The binder covered a largely helical surface of the nucleotide-binding protein Ajs_2750 from Acidovorax sp., where phenylalanines lay among glutamines and charged side chains, many of them acidic. Variants of a 63-residue helical minibinder were ranked against this surface, each in comparison with the best design so far, called the baseline. All structures and effects were derived by computation, and none was measured experimentally.

Target sequence: MPSFDTVCEANFVEVKNAVENTAKEIGTRFDFKGTSAAVELKDKEITLYGDADFQLQQVEDILRNKLTKRNVDVRFLDAQKPQKIGGDKLKQVVKVKNGIDSEQAKKIQRLIKDSKLKLQAAIQEDKVRVTGAKRDDLQAAMALIRKDIADLPLTFDNFRD

Starting binder sequence: QPLTPDEEVVRDVARYLRQQGLPEDDAEAFAEDAAAARRGGPRMRRLSYREYAEGLLENYRRQ

A model of the two together, with the target as the first chain:
Amino acid sequence: MPSFDTVCEANFVEVKNAVENTAKEIGTRFDFKGTSAAVELKDKEITLYGDADFQLQQVEDILRNKLTKRNVDVRFLDAQKPQKIGGDKLKQVVKVKNGIDSEQAKKIQRLIKDSKLKLQAAIQEDKVRVTGAKRDDLQAAMALIRKDIADLPLTFDNFRD
Amino acid sequence: QPLTPDEEVVRDVARYLRQQGLPEDDAEAFAEDAAAARRGGPRMRRLSYREYAEGLLENYRRQ
């Protein structure tokens, strides 16, 4: 029976490359000279450093640009609230979304159910599989999911039959 | 030849920073960074060039 998987998969190779390029730009810019501005990637989390909220915003904007150049959707980023770390310095954790959590998975199931298409949506760990007899219904489901779940960078793969 | 939008931002930011006491070469370097950074992302594009320059100045003065 025809099916596809709905996935939210971050490309951590490209994320690492974008973080490295962000760090390089920070090192060359006059506006960061003599500041604590920095970026790092550890355990699939990005951490930004700066001397003020505005500087954290500058670092994040550079990161977003480098990610975009590498075709990494910035919706993968989940920036946390900045924290003071002493000496009037700040850090900001930026989580990288990876996988579909249970709340979003149930939202996709509800969306498929409410569509009245003859489809079934099954939650499989961090993915949502959509199955149906008609390929046109599967195409409609992909369009609907993209439209209504706009805050996640969803892609579709593992096409069967 | 008329200035491009980026060149106008550089001129305006550099002038503001010089008025606030930055050396001419530093003000120009910061202004060129500001023009590039403002085009780079939606958060920075929402700021006026004055608001962006004030953020840079705040960081500079903390040094």

In the starting model, binder helix 2 lay against target R29, F30 and D31. Binder helix 3, the following loop and helix 4 covered the target helix running from F54 to D61.

## Design 1: D33K

Relative to the baseline, D33K lowered the predicted affinity. Binder D33, in helix 2, had rested against target R29 and D31 and hydrogen-bonded to the backbone of target F30. Lysine might have relieved the repulsion with D31, but the variant could not be placed reliably. Losing the backbone bond may have mattered more.

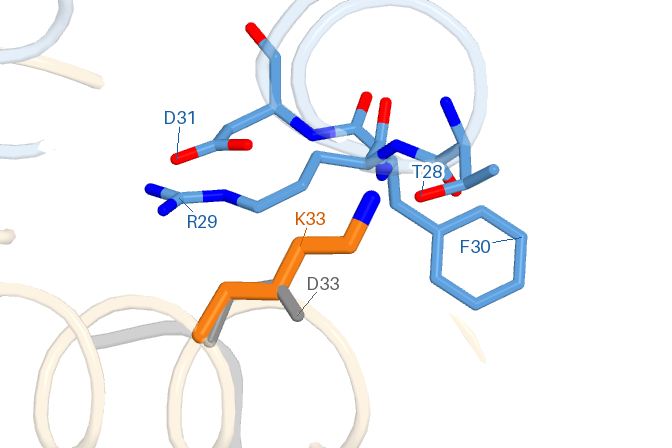
D33K laid onto the baseline pose near target R29, F30 and D31, with the old side chain gray, the new one orange and target residues blue. Only one of the repeated predictions is pictured each time, with dashes for its possible hydrogen bonds; a bond that most other predictions lack is treated as absent in the text.

## Design 2: G41S

G41S left the computed affinity about unchanged. The binder's loop glycine had only grazed target D61 and N65. The serine variant gave no dependable pose, so any role for its hydroxyl remained unknown, and the starting design stayed as the baseline.

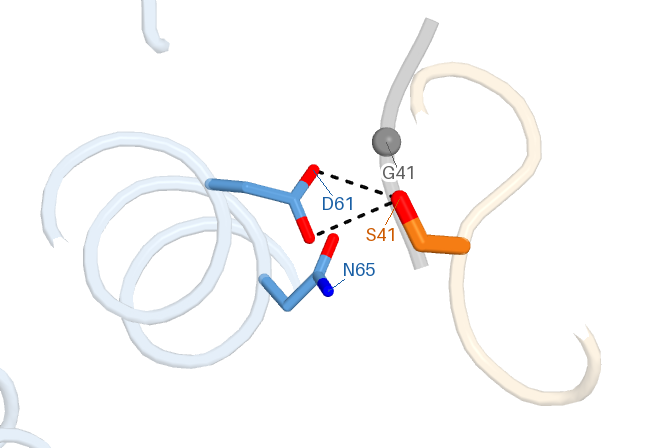
G41S beside target D61 and N65.

## Design 3: M44E

For M44E, the predicted binding outlook was negative. Binder M44, in helix 3, had nestled among target F54, Q57, Q58 and D61. The variant's position was uncertain, but glutamate would replace a flexible, nonpolar side chain with a negative charge close to the acidic D61.

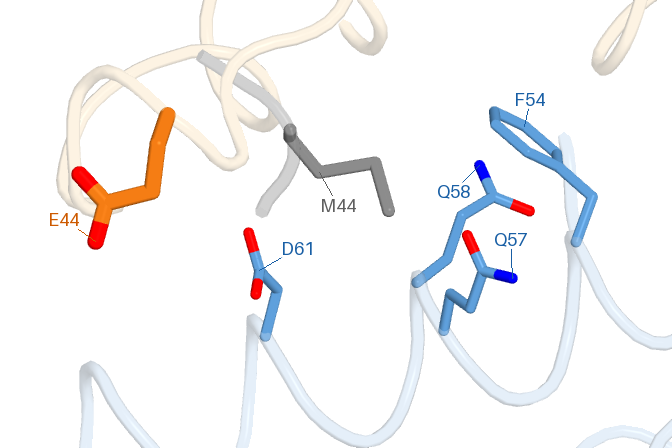
M44E laid onto the baseline pose among target F54, Q57, Q58 and D61.

## Design 4: M44T

With M44T in the binder, the complex was predicted to be less stable. No reliable pose emerged. Threonine is uncharged, but it is short and branches near the backbone, so it probably could not span the target surface from F54 to D61 as methionine had.

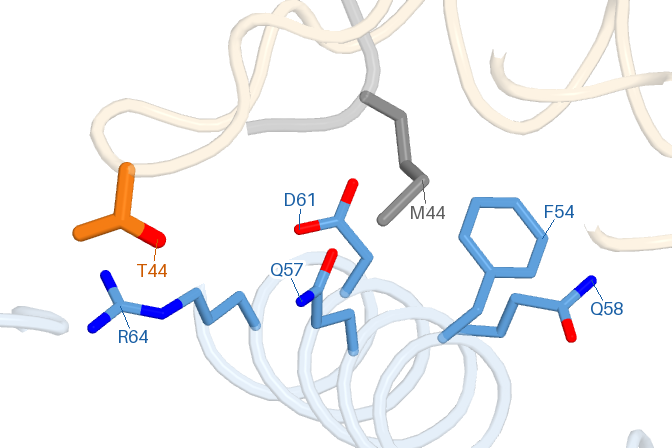
M44T laid onto the baseline pose near target F54, Q57, Q58, D61 and R64.

## Design 5: Y52M

Compared with the baseline, Y52M reduced the modelled affinity. Binder Y52, in helix 4, had leaned on target F54 and hydrogen-bonded to target Q58. Methionine offers neither a ring nor a hydroxyl, and with the variant's placement unresolved, either loss could have been responsible.

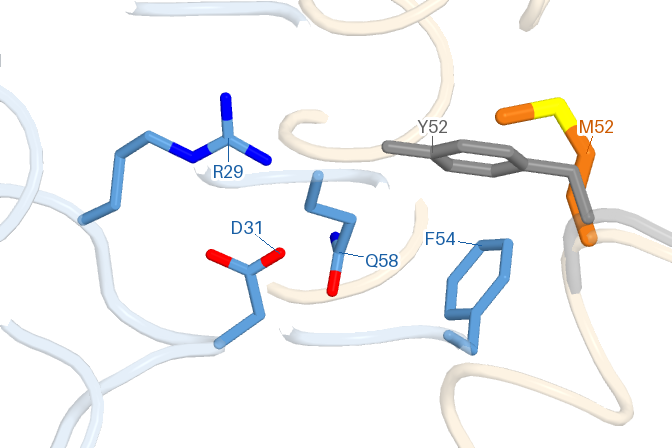
Y52M with target R29, D31, F54 and Q58.

## Design 6: Y52F

The effect of Y52F was to lower the predicted affinity. This variant also lacked a trustworthy pose. Because phenylalanine keeps the ring and removes only the hydroxyl, the result suggested that the hydrogen bond to target Q58 contributed something that packing against target F54 could not supply.

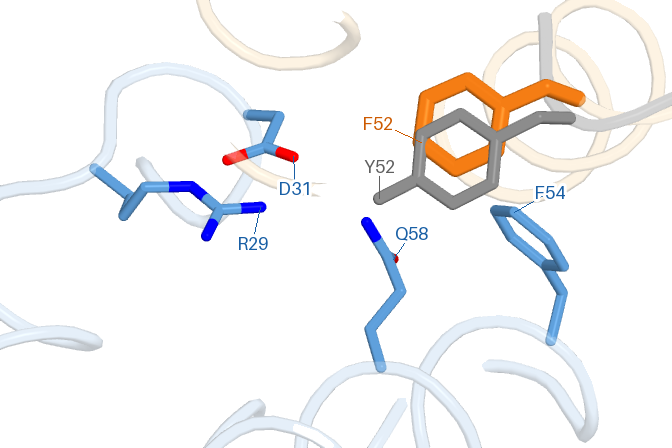
Y52F with target R29, D31, F54 and Q58.

## Design 7: R62Q

The computed binding outlook for R62Q was strongly positive, and this design became the baseline. Binder R62, at the end of helix 4, had brushed target D51 and D88, whereas glutamine lightly met target D51 and A52. Elsewhere, binder P42 settled against target D61 and N65, while binder R43 left target Q57 and approached the like-charged target R64. The faint local contacts did not explain so large a gain, although removing a long side chain may have let the binder sit differently.

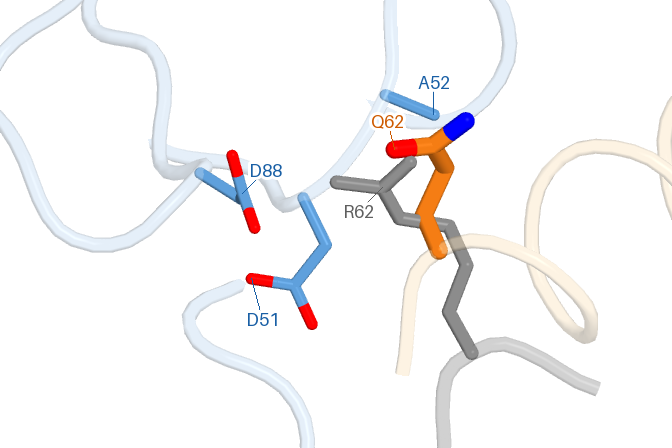
R62Q near target D51, A52 and D88.

## Design 8: L56A

Once the binder acquired L56A, the modelled complex was less stable. The helix 4 leucine had pressed against target D31, whereas alanine only skimmed target F54. Binder D33 gained contact with target D31 and a salt bridge to target R29, but binder P42 parted from target D61 and N65. The new interactions apparently did not make up for the lost packing.

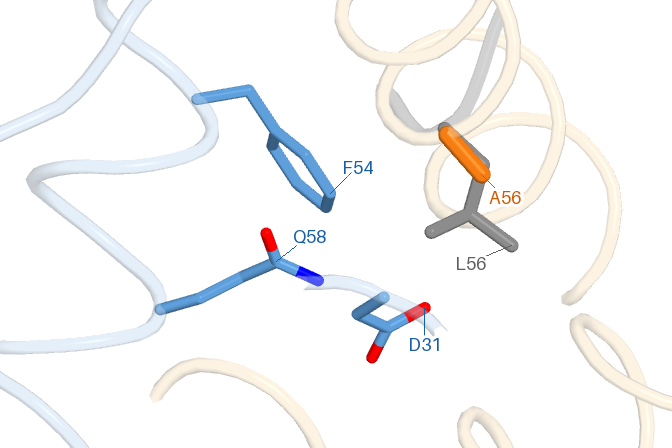
L56A near target D31, F54 and Q58.

## Design 9: M44R

Against the baseline, M44R sharply lowered the predicted affinity. Binder M44 had contacted target F54, Q57, Q58 and D61, with its backbone hydrogen-bonded to D61. Arginine could in principle pair with that aspartate, yet no credible pose was found. With glutamate and threonine also disfavored, the site appeared to prefer a long, nonpolar side chain.

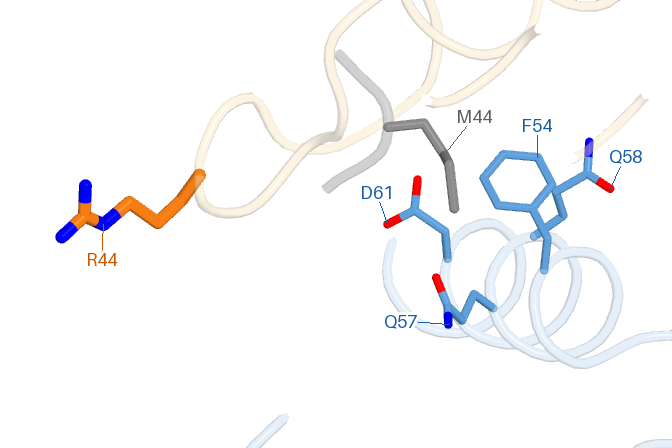
M44R laid onto the baseline pose among target F54, Q57, Q58 and D61.

## Design 10: F30S

F30S caused a large drop in computed affinity. The binder's F30, in helix 2, had lain against the target's F30 and D31, while serine scarcely reached the target ring. Binder D33 gained contact with target D31, and binder P42 lost target D61 and N65. A small polar group was probably a poor replacement for packing between aromatic rings.

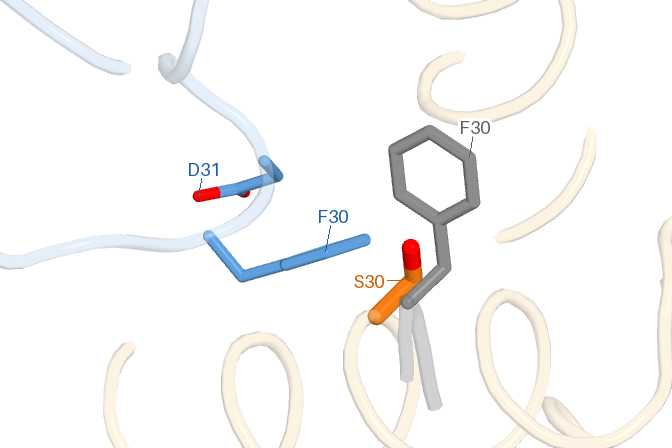
Binder F30S opposite target F30 and D31.

## Design 11: G41S

For G41S, now on the R62Q background, the predicted binding outlook was positive. Where glycine had hardly met target D61, serine hydrogen-bonded to it. Binder L56 and N59 closed onto target F54, and binder D33 onto target D31. In exchange, binder G40 lost its backbone bond to target N65, and binder P42 left target D61 and N65. The substitution was carried forward. Its neutral result in design 2 suggested that its value depended on the residue at binder position 62.

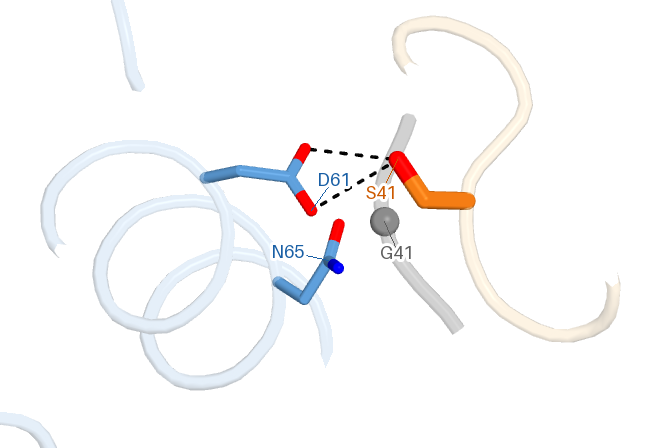
G41S with target D61 and N65.

## Design 12: L47N

With L47N, the complex was expected to be far less stable. Binder L47, in the loop between helices 3 and 4, had covered part of target F54. The variant could not be positioned with confidence, but asparagine's polar amide would be ill suited to shielding an aromatic ring from water.

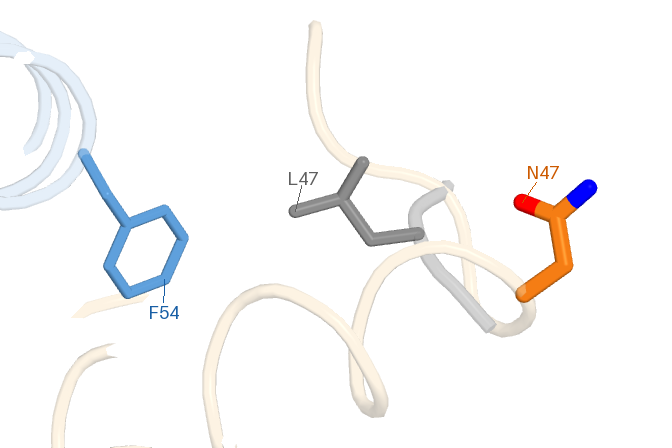
L47N beside target F54.

## Design 13: G40D

Relative to the baseline, G40D raised the predicted affinity, and it was retained to give G40D+G41S+R62Q. At this position in binder helix 2, glycine and aspartate alike made only glancing contact with target N65. The hydrogen bond from binder Y52 to target Q58, absent in the preceding baseline, returned. The benefit may therefore have been indirect, perhaps because replacing glycine restricted the backbone.

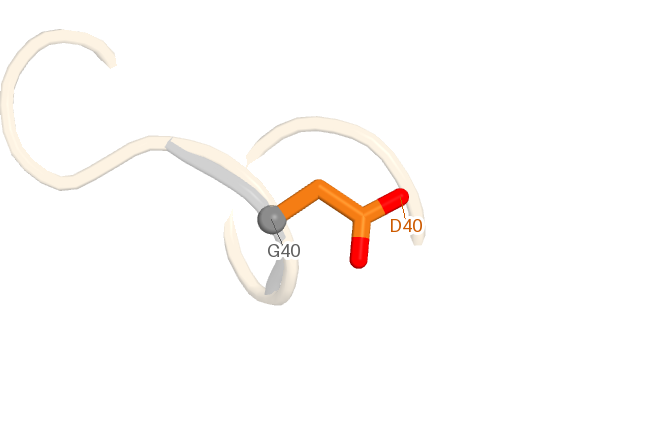
G40D, with no target residue close enough to be drawn.

## Design 14: R43E

R43E greatly reduced the modelled affinity. Binder R43, in helix 3, had lain against target R64 despite their shared charge. Glutamate formed no salt bridge with R64 and merely grazed target D61. Binder Y52 lost its bond to target Q58, and binder E58 and Q62 drew away from target D53 and D51, respectively. The acidic target residues E60 and D61 plausibly disfavored the charge reversal, as R43 had paired with E60 in the starting model.

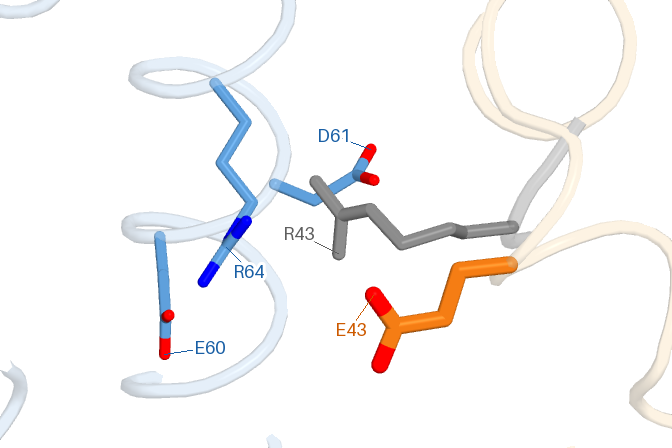
R43E near target E60, D61 and R64.

## Design 15: Q62A

The predicted binding outlook for Q62A was positive, and alanine replaced glutamine in the baseline. Both residues sat against target D51, and nothing changed elsewhere, so the contacts offered no clear explanation. A methyl group may have achieved similar packing with less flexibility to lose, and alanine generally favors helices.

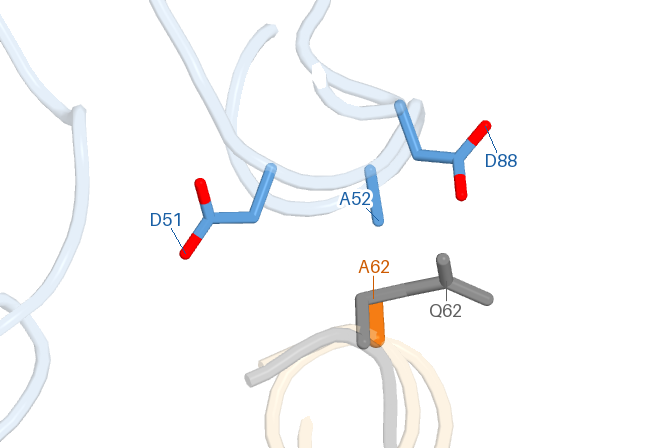
Q62A near target D51, A52 and D88.

## Design 16: Y52F

When this baseline acquired Y52F, the computed complex was much less stable. Phenylalanine stayed against target F54 but could not hydrogen-bond to target Q58. Binder M44 shifted from target D61 toward F54 and Q57, binder S41 gained packing with target D61, and binder R43 lost its packing with target R64. As in design 6, the hydroxyl appeared important, possibly for holding the binder's orientation.

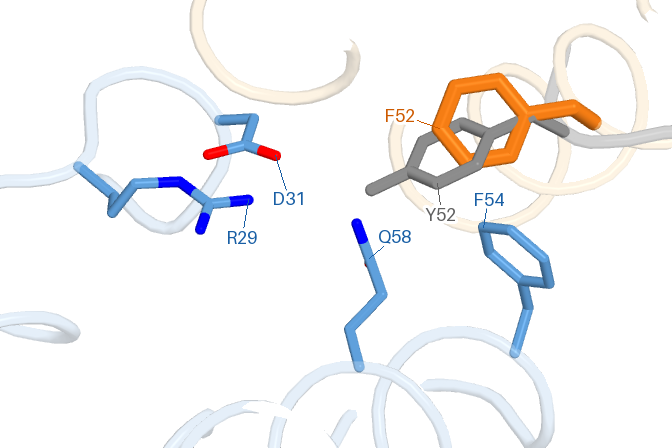
Y52F among target R29, D31, F54 and Q58.

## Design 17: A62W

Compared with the baseline, A62W lowered the predicted affinity steeply. Alanine had fitted against target D51, whereas tryptophan found no lasting contact. Binder Y52 lost its bond to target Q58, binder N59 left target F54, and binder E58 moved away from target D53. Bulk seemed to dislodge helix 4, consistent with the ranking of alanine over glutamine and glutamine over arginine.

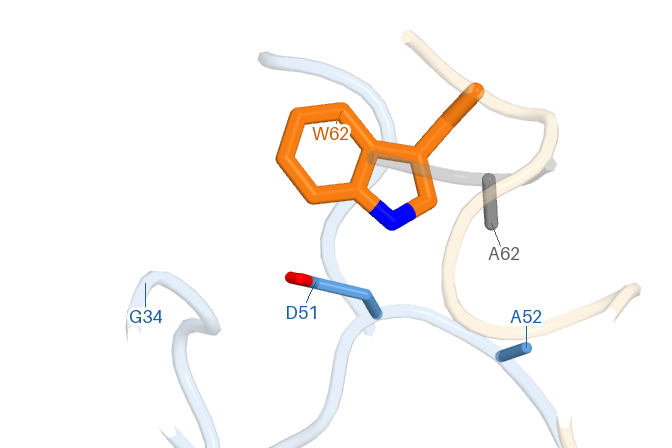
A62W near target G34, D51 and A52.

## Design 18: E58H

E58H kept the computed affinity about the same and was not adopted. Binder E58, in helix 4, had rested on target A52 near the like-charged target D53. Histidine removed that repulsion but barely reached A52, so the two effects may have cancelled.

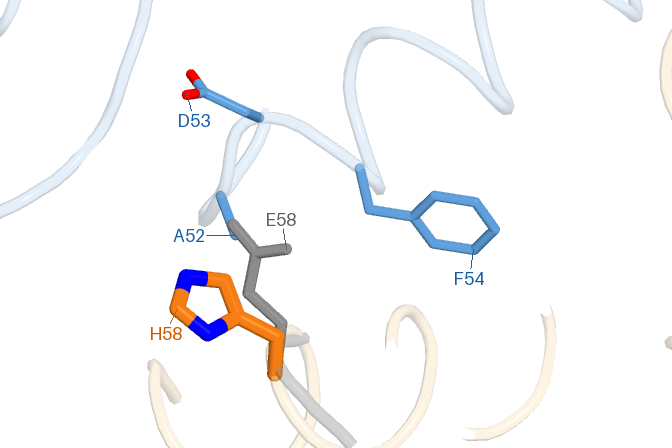
E58H beside target A52, D53 and F54.

## The final design

Design 15 ranked best overall. It carried G40D+G41S+R62A relative to the starting binder and was predicted to bind far better, with a confidently modelled interface.

Final binder sequence: QPLTPDEEVVRDVARYLRQQGLPEDDAEAFAEDAAAARRDSPRMRRLSYREYAEGLLENYRAQ

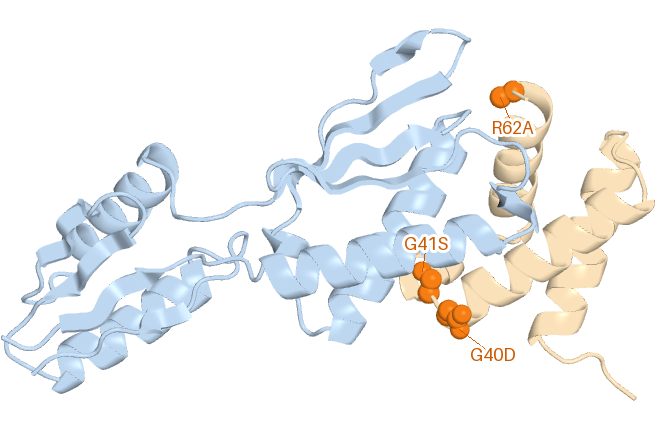
The whole final complex, with the target pale blue, the binder pale orange and the side chains of G40D+G41S+R62A as orange spheres.

## What the target favored

The predictions favored nonpolar cover for the target's phenylalanines. Target F30 was best met by an aromatic ring at binder position 30, and target F54 by leucines at 47 and 56 together with tyrosine at 52, whose hydroxyl bonded to target Q58. Binder position 44 called for a long, nonpolar side chain such as methionine along the target helix.

Around this core, the models preferred a binder with aspartate at 33 to bond to the target backbone, serine at 41 to bond to target D61, arginine at 43 and a small residue at 62. Aspartate at 40 seemed to help indirectly. The predictions argued against shrinking the nonpolar anchors or making them polar, removing the tyrosine hydroxyl, and adding bulk at 62. They also disfavored reversing the charge at binder position 33 or 43, even though each sat beside a like charge on the target.